# Side-chain changes in a nanobody against the Bradyrhizobium RNA polymerase beta subunit

A helical leucine, flanked by aspartates, marks the site considered here on the DNA-directed RNA polymerase beta subunit of Bradyrhizobium. The binder is a nanobody, and the target sequence may represent a single domain of the subunit. All structures and binding effects described below are computed, and none has been measured.

Target sequence: MAERLAQWRGLTRGQKIKTLIETKGADHDDIEHTMPPGTDGVVDQIERYTSEQGVVVTIVIWVDDKRDRSIVNAFDELDGPIEKFVEAI

Starting nanobody: EVQLVESGGGVVQPGGSLRLSCAASGFTFSSYSMYWYRQAAGIERELIATIGVEGTTWYVDSVKGRFTISRDNSENTMYLQMNSLRAEDTGLYYCARKLGIGYTELYWGQGTLVTVSS

The predicted pose of the binder on its target:
């Protein structure tokens, strides 16, 4: 059971961010991408689970300048503090 | 490249104990949360325990109080201490890591077999 949060650790849904680490994922066509640190993205969801994940921050990461393609990463509390992975811009 | 190698499985009587190891190589072990799964015949793999990068642990209800996950970052190794084993604990035990931090797909080890039988 997940509870949607309006904010978590200074991040809000819709917040523009940049990544601080290399990220990987598949786009909507199942094409895999590896994006460098500093890639632009946006907070899509912030959800609290009662399971092992705790609070999960879901990020859409833009693959290109036109923002026609993206990958999705979901950082949970097991991964470490969210500030290690993204920075608000 | 990334390798996860489980060991320590075997045959044990109910009530017995085993200690599983997961030796990791090819990545910065201390940067990743780690997972233990198990798989009984004919069933999908089940997440049974997790250990976070800061040491936070989680267990599925069926193993709480009997299993203990731990990690030694200096040895690039994760452990699962299994006590009070039951027949239903029989299966292949896998360690796993995310393909990338924040990416939900997993790297899997090859598995180590645990058989609990009288």
């Amino acid at each position: 059971m997940a509870e949607r949060l309006a904010q978590w650790r200074g991040l809000t849904r819709g917040q523009k961010i940049k990544t601080l680490i290399e990220t990987k994922g598949a786009d909507h066509d199942d094409i895999e991408h590896t994006m460098p640190p500093g890639t632009d993205g946006v907070v899509d969801q912030i959800e609290r689970y009662t399971s092992e994940q705790g609070v999960v921050v879901t990020i859409v990461i833009w693959v290109d300048d036109k923002r026609d393609r993206s990958i999705v990463n979901a950082f949970d509390e097991l991964d470490g503090p969210i500030e290690k992975f993204v920075e608000a811009i | 490249e990334v390798q996860l190698v489980e060991s320590g499985g075997g045959v044990v009587q109910p009530g017995g104990s085993l200690r599983l190891s997961c030796a990791a190589s090819g990545f910065t072990f201390s940067s990743y949360s780690m997972y233990w799964y198990r798989q009984a015949a004919g069933i999908e793999r089940e997440l049974i325990a997790t250990i976070g990068v800061e040491g936070t642990t989680w267990y599925v209800d069926s193993v709480k109080g009997r299993f203990t996950i731990s990690r030694d970052n200096s040895e690039n190794t994760m452990y699962l201490q299994m006590n009070s084993l039951r027949a239903e604990d029989t299966g292949l035990y896998y360690c796993a890591r995310k393909l990338g931090i924040g990416y939900t797909e997993l790297y899997w080890g090859q598995g180590t077999l645990v058989t609990v039988s009288s």

Numbering is sequential along each chain and follows no antibody scheme. In the starting model, the target's Leu78 meets the binder's Ser33 in CDR1 and Thr50 and Val53 in CDR2, while the target's Glu52 lies against binder residues Leu47, Thr50 and Trp58. In CDR3, Lys98 pairs with the target's Asp76 and Asp79, Ile101 rests on a largely hydrophobic patch, and Gly102 and Tyr103 meet the target's strands. Each variant is made from the best design so far, the incumbent, and compared with it.

## Glycine 52 to leucine and isoleucine 101 to leucine

Changing glycine 52 to leucine and isoleucine 101 to leucine gives a variant that ranks far worse than the start. Gly52 in CDR2 originally grazes the target's Leu78, and Ile101 lies against target residues Ile21, Phe75, Asp79 and Phe85. The variant cannot be placed reliably on the target. Added bulk at 52 or altered branching at 101 could be responsible.

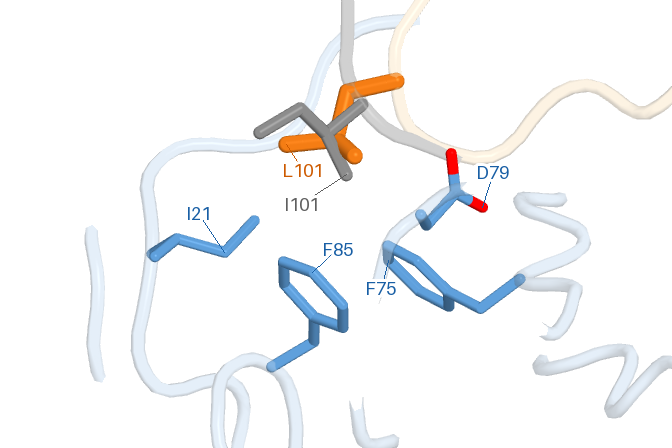
Isoleucine 101 to leucine, with the old side chain in gray, the new one in orange and the target's Ile21, Phe75, Asp79 and Phe85 in blue. In every panel, a dashed line is a polar contact in that particular model; the text follows the consensus of the predictions, so the two can differ.

## Serine 33 to lysine and tyrosine 103 to leucine

Together, serine 33 to lysine and tyrosine 103 to leucine are predicted to improve binding, and both enter the incumbent. Lys33 keeps serine's contact with the target's Leu78 and adds salt bridges to its Asp76 and Asp79. The binder's Thr56 also settles against that leucine. Leu103 loses tyrosine's hydrogen bond to target Glu32 and only skims the nearby strands. The new charge pairing plausibly outweighs this loss, although the variant does not separate the changes.

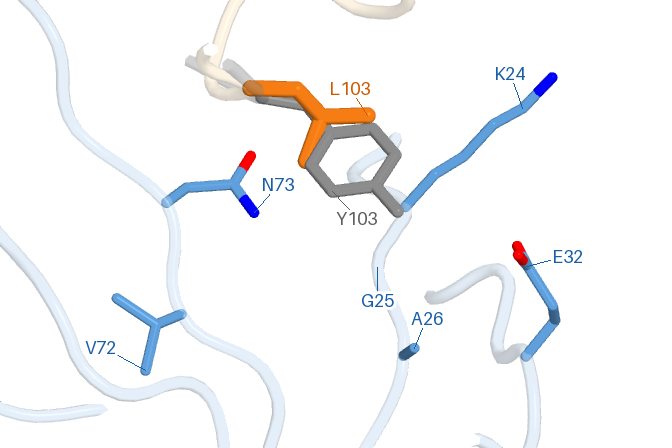
Tyrosine 103 to leucine, beside the target's Lys24, Gly25, Glu32, Val72 and Asn73.

## Tryptophan 58 to tyrosine

The change of tryptophan 58 to tyrosine leaves the ranking about the same, and the incumbent keeps tryptophan. Either ring at this CDR2 position lies against the target's Glu52, suggesting that the smaller aromatic surface is enough for this contact.

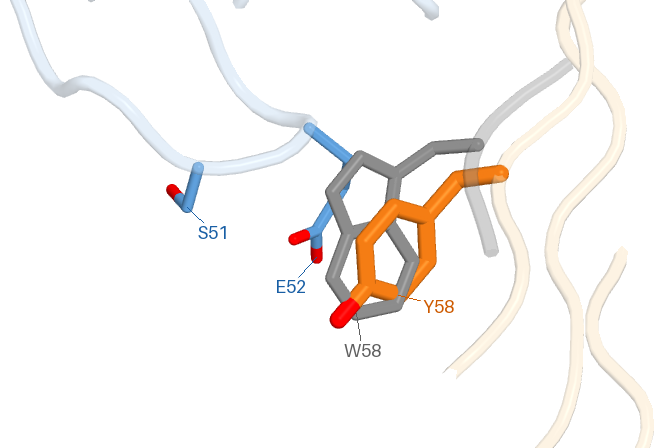
Tryptophan 58 to tyrosine, with the target's Ser51 and Glu52.

## Threonine 56 to isoleucine and glycine 102 to phenylalanine

Combining threonine 56 to isoleucine with glycine 102 to phenylalanine is predicted to impair binding severely. In the incumbent, Thr56 in CDR2 touches the target's Leu78, and Gly102 makes a main-chain hydrogen bond with the target's Ala74. No dependable complex emerges for the variant. A ring at 102 might force the backbones apart, but the change at 56 may also contribute.

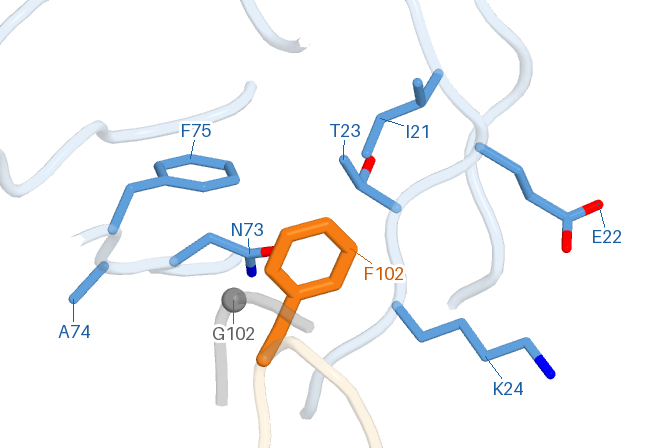
Glycine 102 to phenylalanine, among target residues including Lys24, Asn73, Ala74 and Phe75.

## Lysine 98 to histidine

With lysine 98 changed to histidine, the design ranks better and becomes the incumbent. By this stage Lys98 in CDR3 forms a salt bridge only with the target's Asp79, whereas His98 has no persistent target contact. The binder's Thr50 and Ile101 also ease away from target Leu78 and Asp79, respectively. These losses do not explain the gain. One possibility is that a mostly neutral histidine relieves repulsion with the binder's Lys33, which engages the same aspartate.

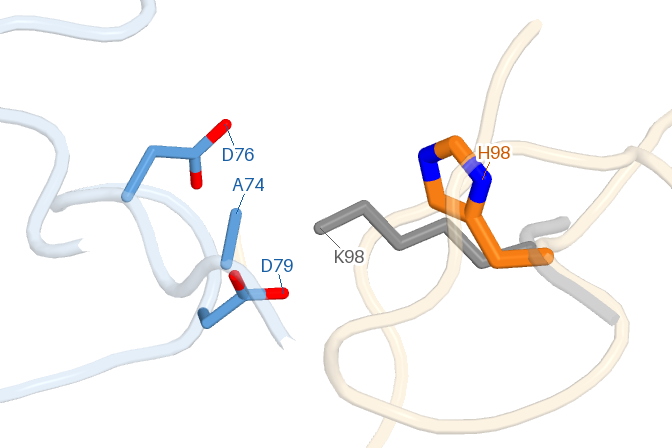
Lysine 98 to histidine, near the target's Ala74, Asp76 and Asp79.

## Lysine 33 to serine and isoleucine 101 to arginine

A variant carrying lysine 33 to serine and isoleucine 101 to arginine ranks far worse. Its position on the target is uncertain. Serine cannot reproduce lysine's salt bridges to the target's Asp76 and Asp79, and arginine brings a charge to where isoleucine meets the target's nonpolar Ile21, Phe75 and Phe85. Either could account for the decline.

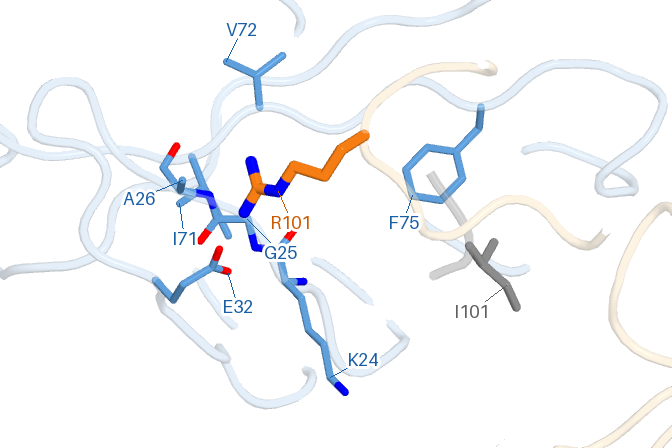
Isoleucine 101 to arginine, overlaid on the incumbent's pose near target residues including Lys24, Glu32, Val72 and Phe75.

## Threonine 56 to serine and isoleucine 101 to tyrosine

Predicted binding is greatly impaired by threonine 56 to serine together with isoleucine 101 to tyrosine. Serine removes a methyl group from a residue touching the target's Leu78. Tyrosine may be too long or too polar for the target patch of Ile21, Phe75 and Phe85 that isoleucine covers. With no trustworthy model of this complex, both explanations remain tentative.

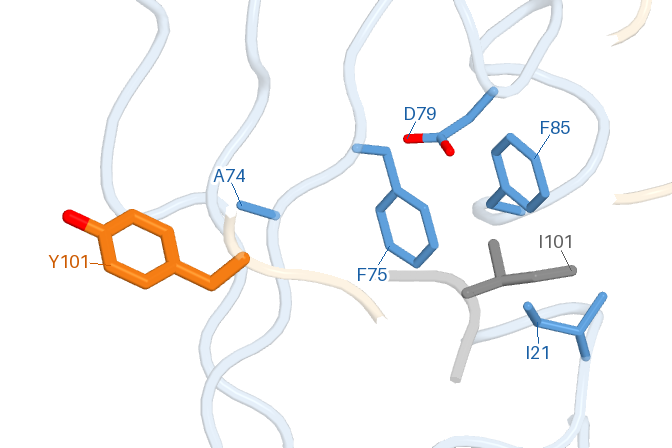
Isoleucine 101 to tyrosine, superimposed on the incumbent's pose with the target's Ile21, Phe75, Asp79 and Phe85.

## Lysine 33 to threonine

On its own, lysine 33 to threonine ranks far worse. Thr33 still lies against the target's Leu78, and it hydrogen bonds to that residue's backbone and to target Asp79, but the salt bridges are gone. Elsewhere, binder Trp58 gains contact with target Ser51, and binder Leu103 loses contact with target Lys24. Neutral hydrogen bonds appear to be a poor substitute for a positive charge at this acidic patch.

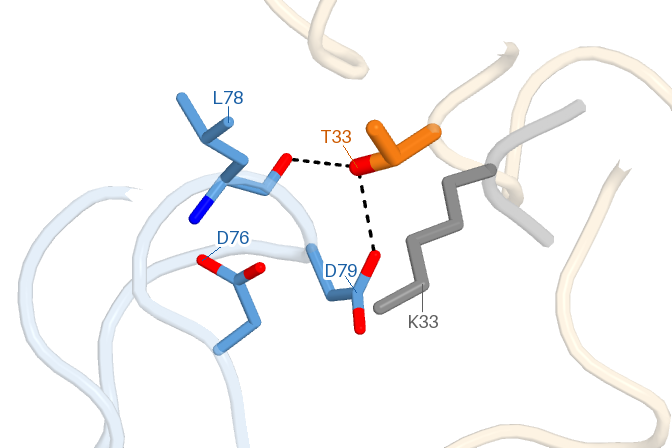
Lysine 33 to threonine, facing the target's Asp76, Leu78 and Asp79.

## Valine 53 to asparagine

Changing valine 53 to asparagine is predicted to impair binding sharply. This CDR2 residue keeps its main-chain hydrogen bond with the target's Leu78, but trades packing against target Asp79 for a hydrogen bond to that residue's backbone. The binder's Thr50 also regains contact with Leu78. The new interactions may fail to repay the lost valine packing and the cost of stripping water from an amide.

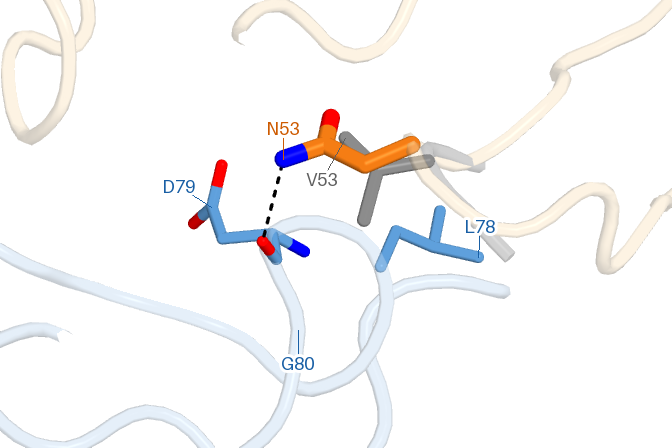
Valine 53 to asparagine, alongside the target's Leu78, Asp79 and Gly80.

## Threonine 50 to aspartate

The variant with threonine 50 changed to aspartate ranks far worse. Thr50 in CDR2 only brushes the target's Glu52 and Leu78, yet its replacement leaves no convincing bound arrangement. A carboxylate here would probably be repelled by the glutamate and poorly solvated beside the leucine, so even a light contact can restrict the chemistry allowed.

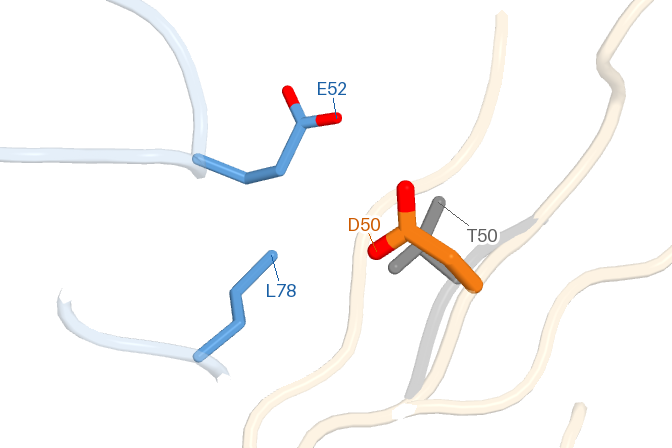
Threonine 50 to aspartate, placed on the incumbent's pose with the target's Glu52 and Leu78.

## Glycine 52 to phenylalanine

A large loss of predicted binding follows the change of glycine 52 to phenylalanine. Gly52 lies just within reach of the target's Leu78, and the variant has no well-defined binding mode. The earlier variant containing Leu52 fared similarly, which is consistent with glycine leaving room for the target's leucine or allowing CDR2 its shape.

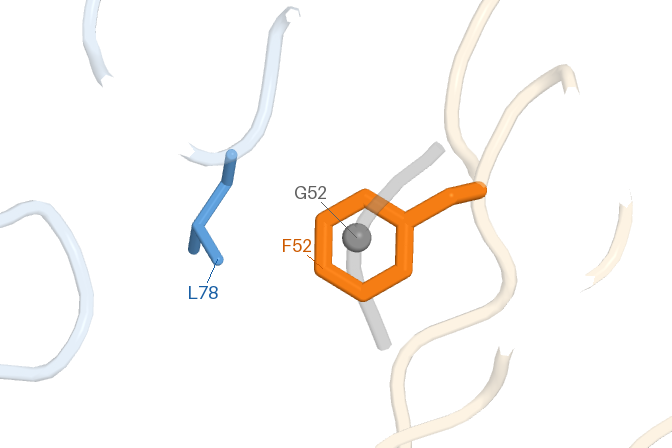
Glycine 52 to phenylalanine, next to the target's Leu78.

## Glycine 102 to tyrosine

Glycine 102 to tyrosine produces a design that ranks far worse. The incumbent's backbone hydrogen bond from Gly102 to target Ala74 requires a close approach, and the variant cannot be docked with confidence. This single change shows that an aromatic residue at 102 is enough to lower the ranking without any change at 56.

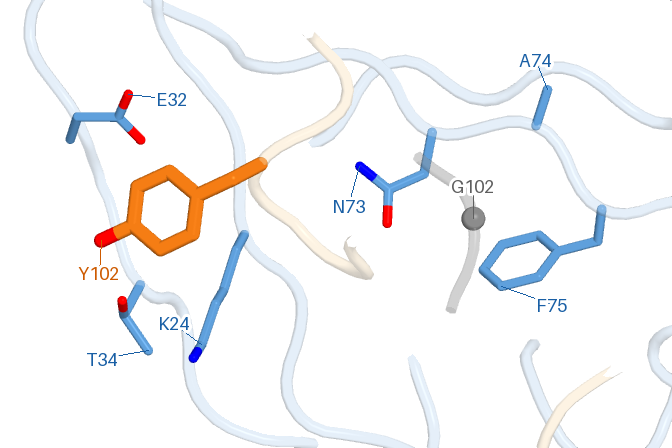
Glycine 102 to tyrosine, laid over the incumbent's pose near the target's Lys24, Glu32, Asn73, Ala74 and Phe75.

## Lysine 33 to methionine

The change of lysine 33 to methionine is expected to impair binding greatly. Methionine resembles lysine's flexible stem and could in principle cover the target's Leu78, but it offers no charge to target Asp76 and Asp79. No reliable complex is obtained. As with threonine, the missing ammonium group is the likely cause.

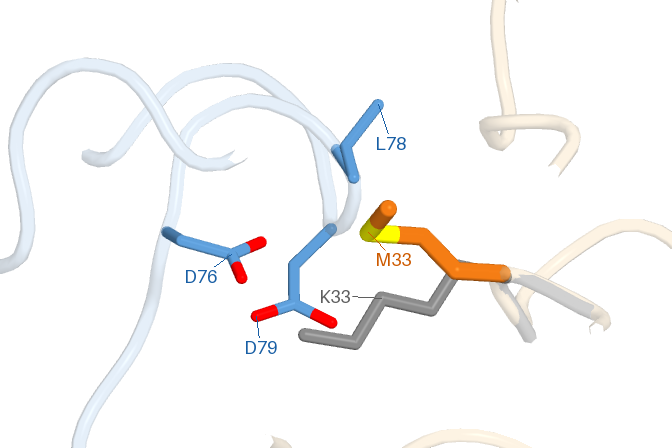
Lysine 33 to methionine, overlaid on the incumbent's pose with the target's Asp76, Leu78 and Asp79.

## Leucine 103 to tyrosine

Returning leucine 103 to tyrosine ranks better, and the change is carried forward. Leu103 rests on the target's Lys24, whereas Tyr103 spreads across target Lys24, Gly25 and Glu32 and hydrogen bonds to the glutamate. The binder's Ile101 also recovers its contact with target Asp79. A flat ring with a polar tip seems to suit this strand surface, which suggests that Lys33 drove the earlier gain made alongside Leu103.

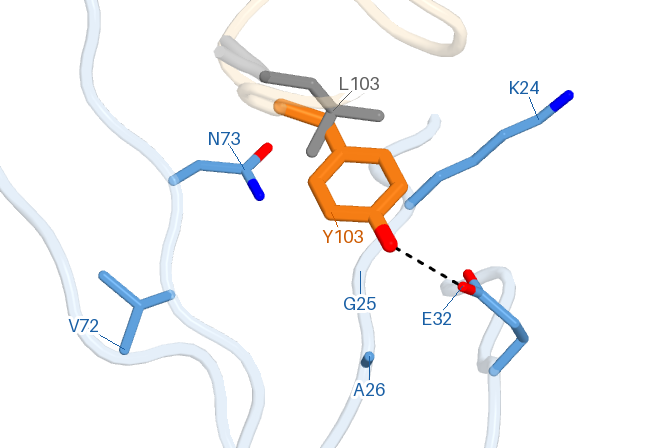
Leucine 103 to tyrosine, with target residues including Lys24, Gly25 and Glu32.

## Glycine 102 to serine

Changing glycine 102 to serine ranks far worse than the new incumbent. Where glycine bonds to the backbone of the target's Ala74, serine yields no credible placement. Since a small side chain fares as poorly as the rings, this position probably either lacks room for a beta carbon or needs backbone angles that favor glycine.

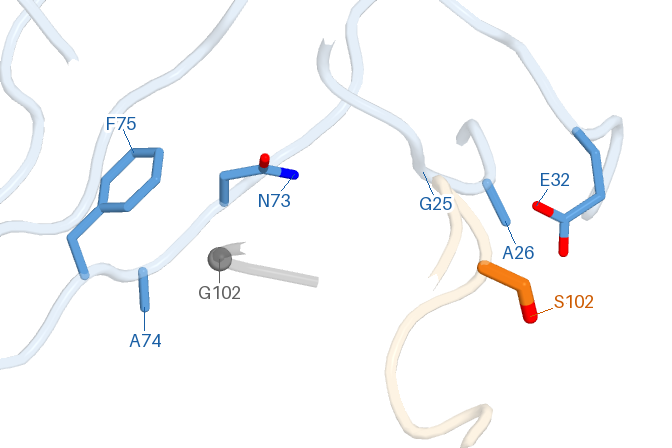
Glycine 102 to serine, superimposed on the incumbent's pose near the target's Glu32, Asn73, Ala74 and Phe75.

## Valine 53 to asparagine and tyrosine 103 to lysine

Pairing valine 53 to asparagine with tyrosine 103 to lysine is predicted to impair binding heavily. The changes remove the valine side chain that meets target Asp79 and the ring that covers target Lys24, Gly25 and Glu32, and the resulting interface is unresolved. Asn53 has already ranked poorly alone, so the effect of Lys103 cannot be judged.

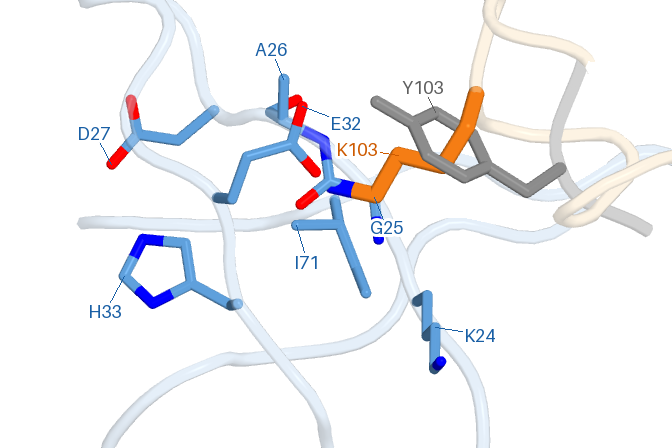
Tyrosine 103 to lysine, placed on the incumbent's pose near the target's Lys24, Gly25, Asp27 and Glu32.

## Lysine 33 to arginine

With lysine 33 changed to arginine, the design ranks far worse. Arginine retains the charge that lysine presents to the target's Asp76 and Asp79, yet the variant's binding geometry is uncertain. Charge alone therefore seems insufficient: the broad guanidinium group may not fit where lysine reaches past the target's Leu78.

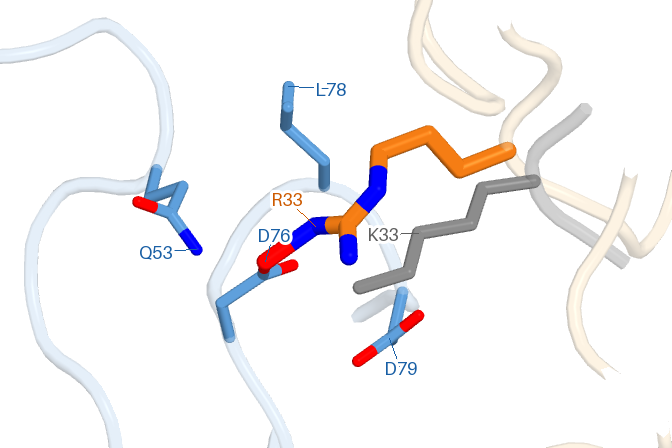
Lysine 33 to arginine, with the target's Gln53, Asp76, Leu78 and Asp79.

## Valine 53 to serine and glycine 102 to tyrosine

Valine 53 to serine combined with glycine 102 to tyrosine ranks far worse. Both original residues make main-chain hydrogen bonds, to the target's Leu78 and Ala74 respectively, and the variant gives no dependable structure for comparison. Tyr102 caused a large decline by itself, leaving the contribution of Ser53 unknown.

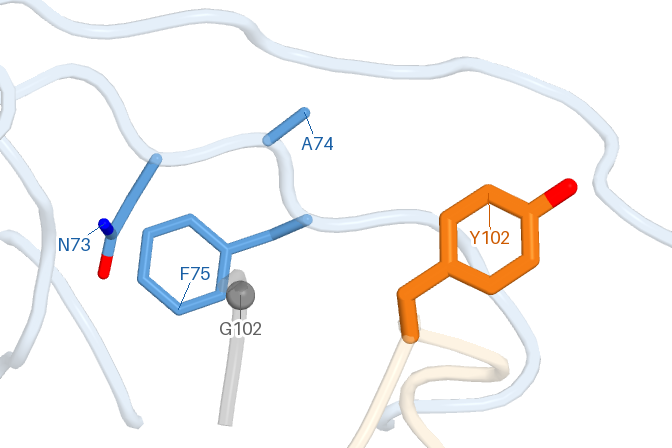
Glycine 102 to tyrosine, laid over the incumbent's pose beside the target's Asn73, Ala74 and Phe75.

## The resulting design and the preferences of the site

The best design overall is the variant that restores Tyr103. It differs from the start by serine 33 to lysine and lysine 98 to histidine, ranks far better than the start, and has a confidently predicted interface.

Final nanobody: EVQLVESGGGVVQPGGSLRLSCAASGFTFSSYKMYWYRQAAGIERELIATIGVEGTTWYVDSVKGRFTISRDNSENTMYLQMNSLRAEDTGLYYCARHLGIGYTELYWGQGTLVTVSS

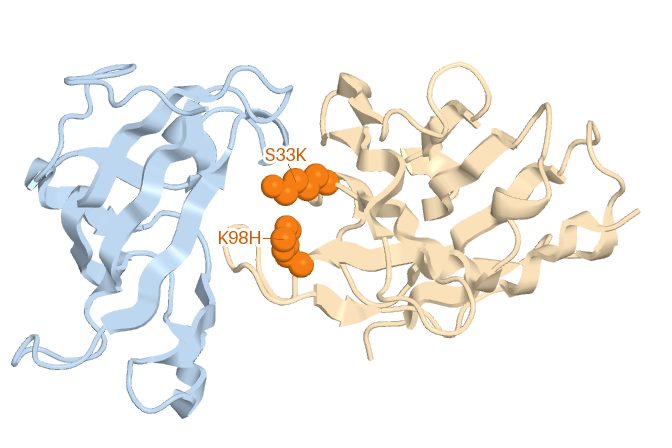
The whole final complex, with the target in pale blue, the binder in pale orange and the side chains that differ from the start as orange spheres.

Around the target's Leu78, the predictions favor lysine at binder position 33 to pair with target Asp76 and Asp79; threonine, methionine and even arginine are poor replacements. In CDR2 they favor Val53, which combines a backbone hydrogen bond with nonpolar packing. Thr56 and an aromatic residue at 58, either tryptophan or tyrosine, cover the target's Glu52, although position 56 is never varied alone.

In CDR3, the predictions favor glycine at 102 against the backbone of target Ala74, tyrosine at 103 reaching target Glu32, and histidine over lysine at 98. Ile101 covers the target's Ile21, Phe75 and Phe85 and is the prudent choice, though each of its replacements comes with a second change. The models argue against bulk at binder position 52, a negative charge at 50, asparagine at 53 and even a small side chain at 102.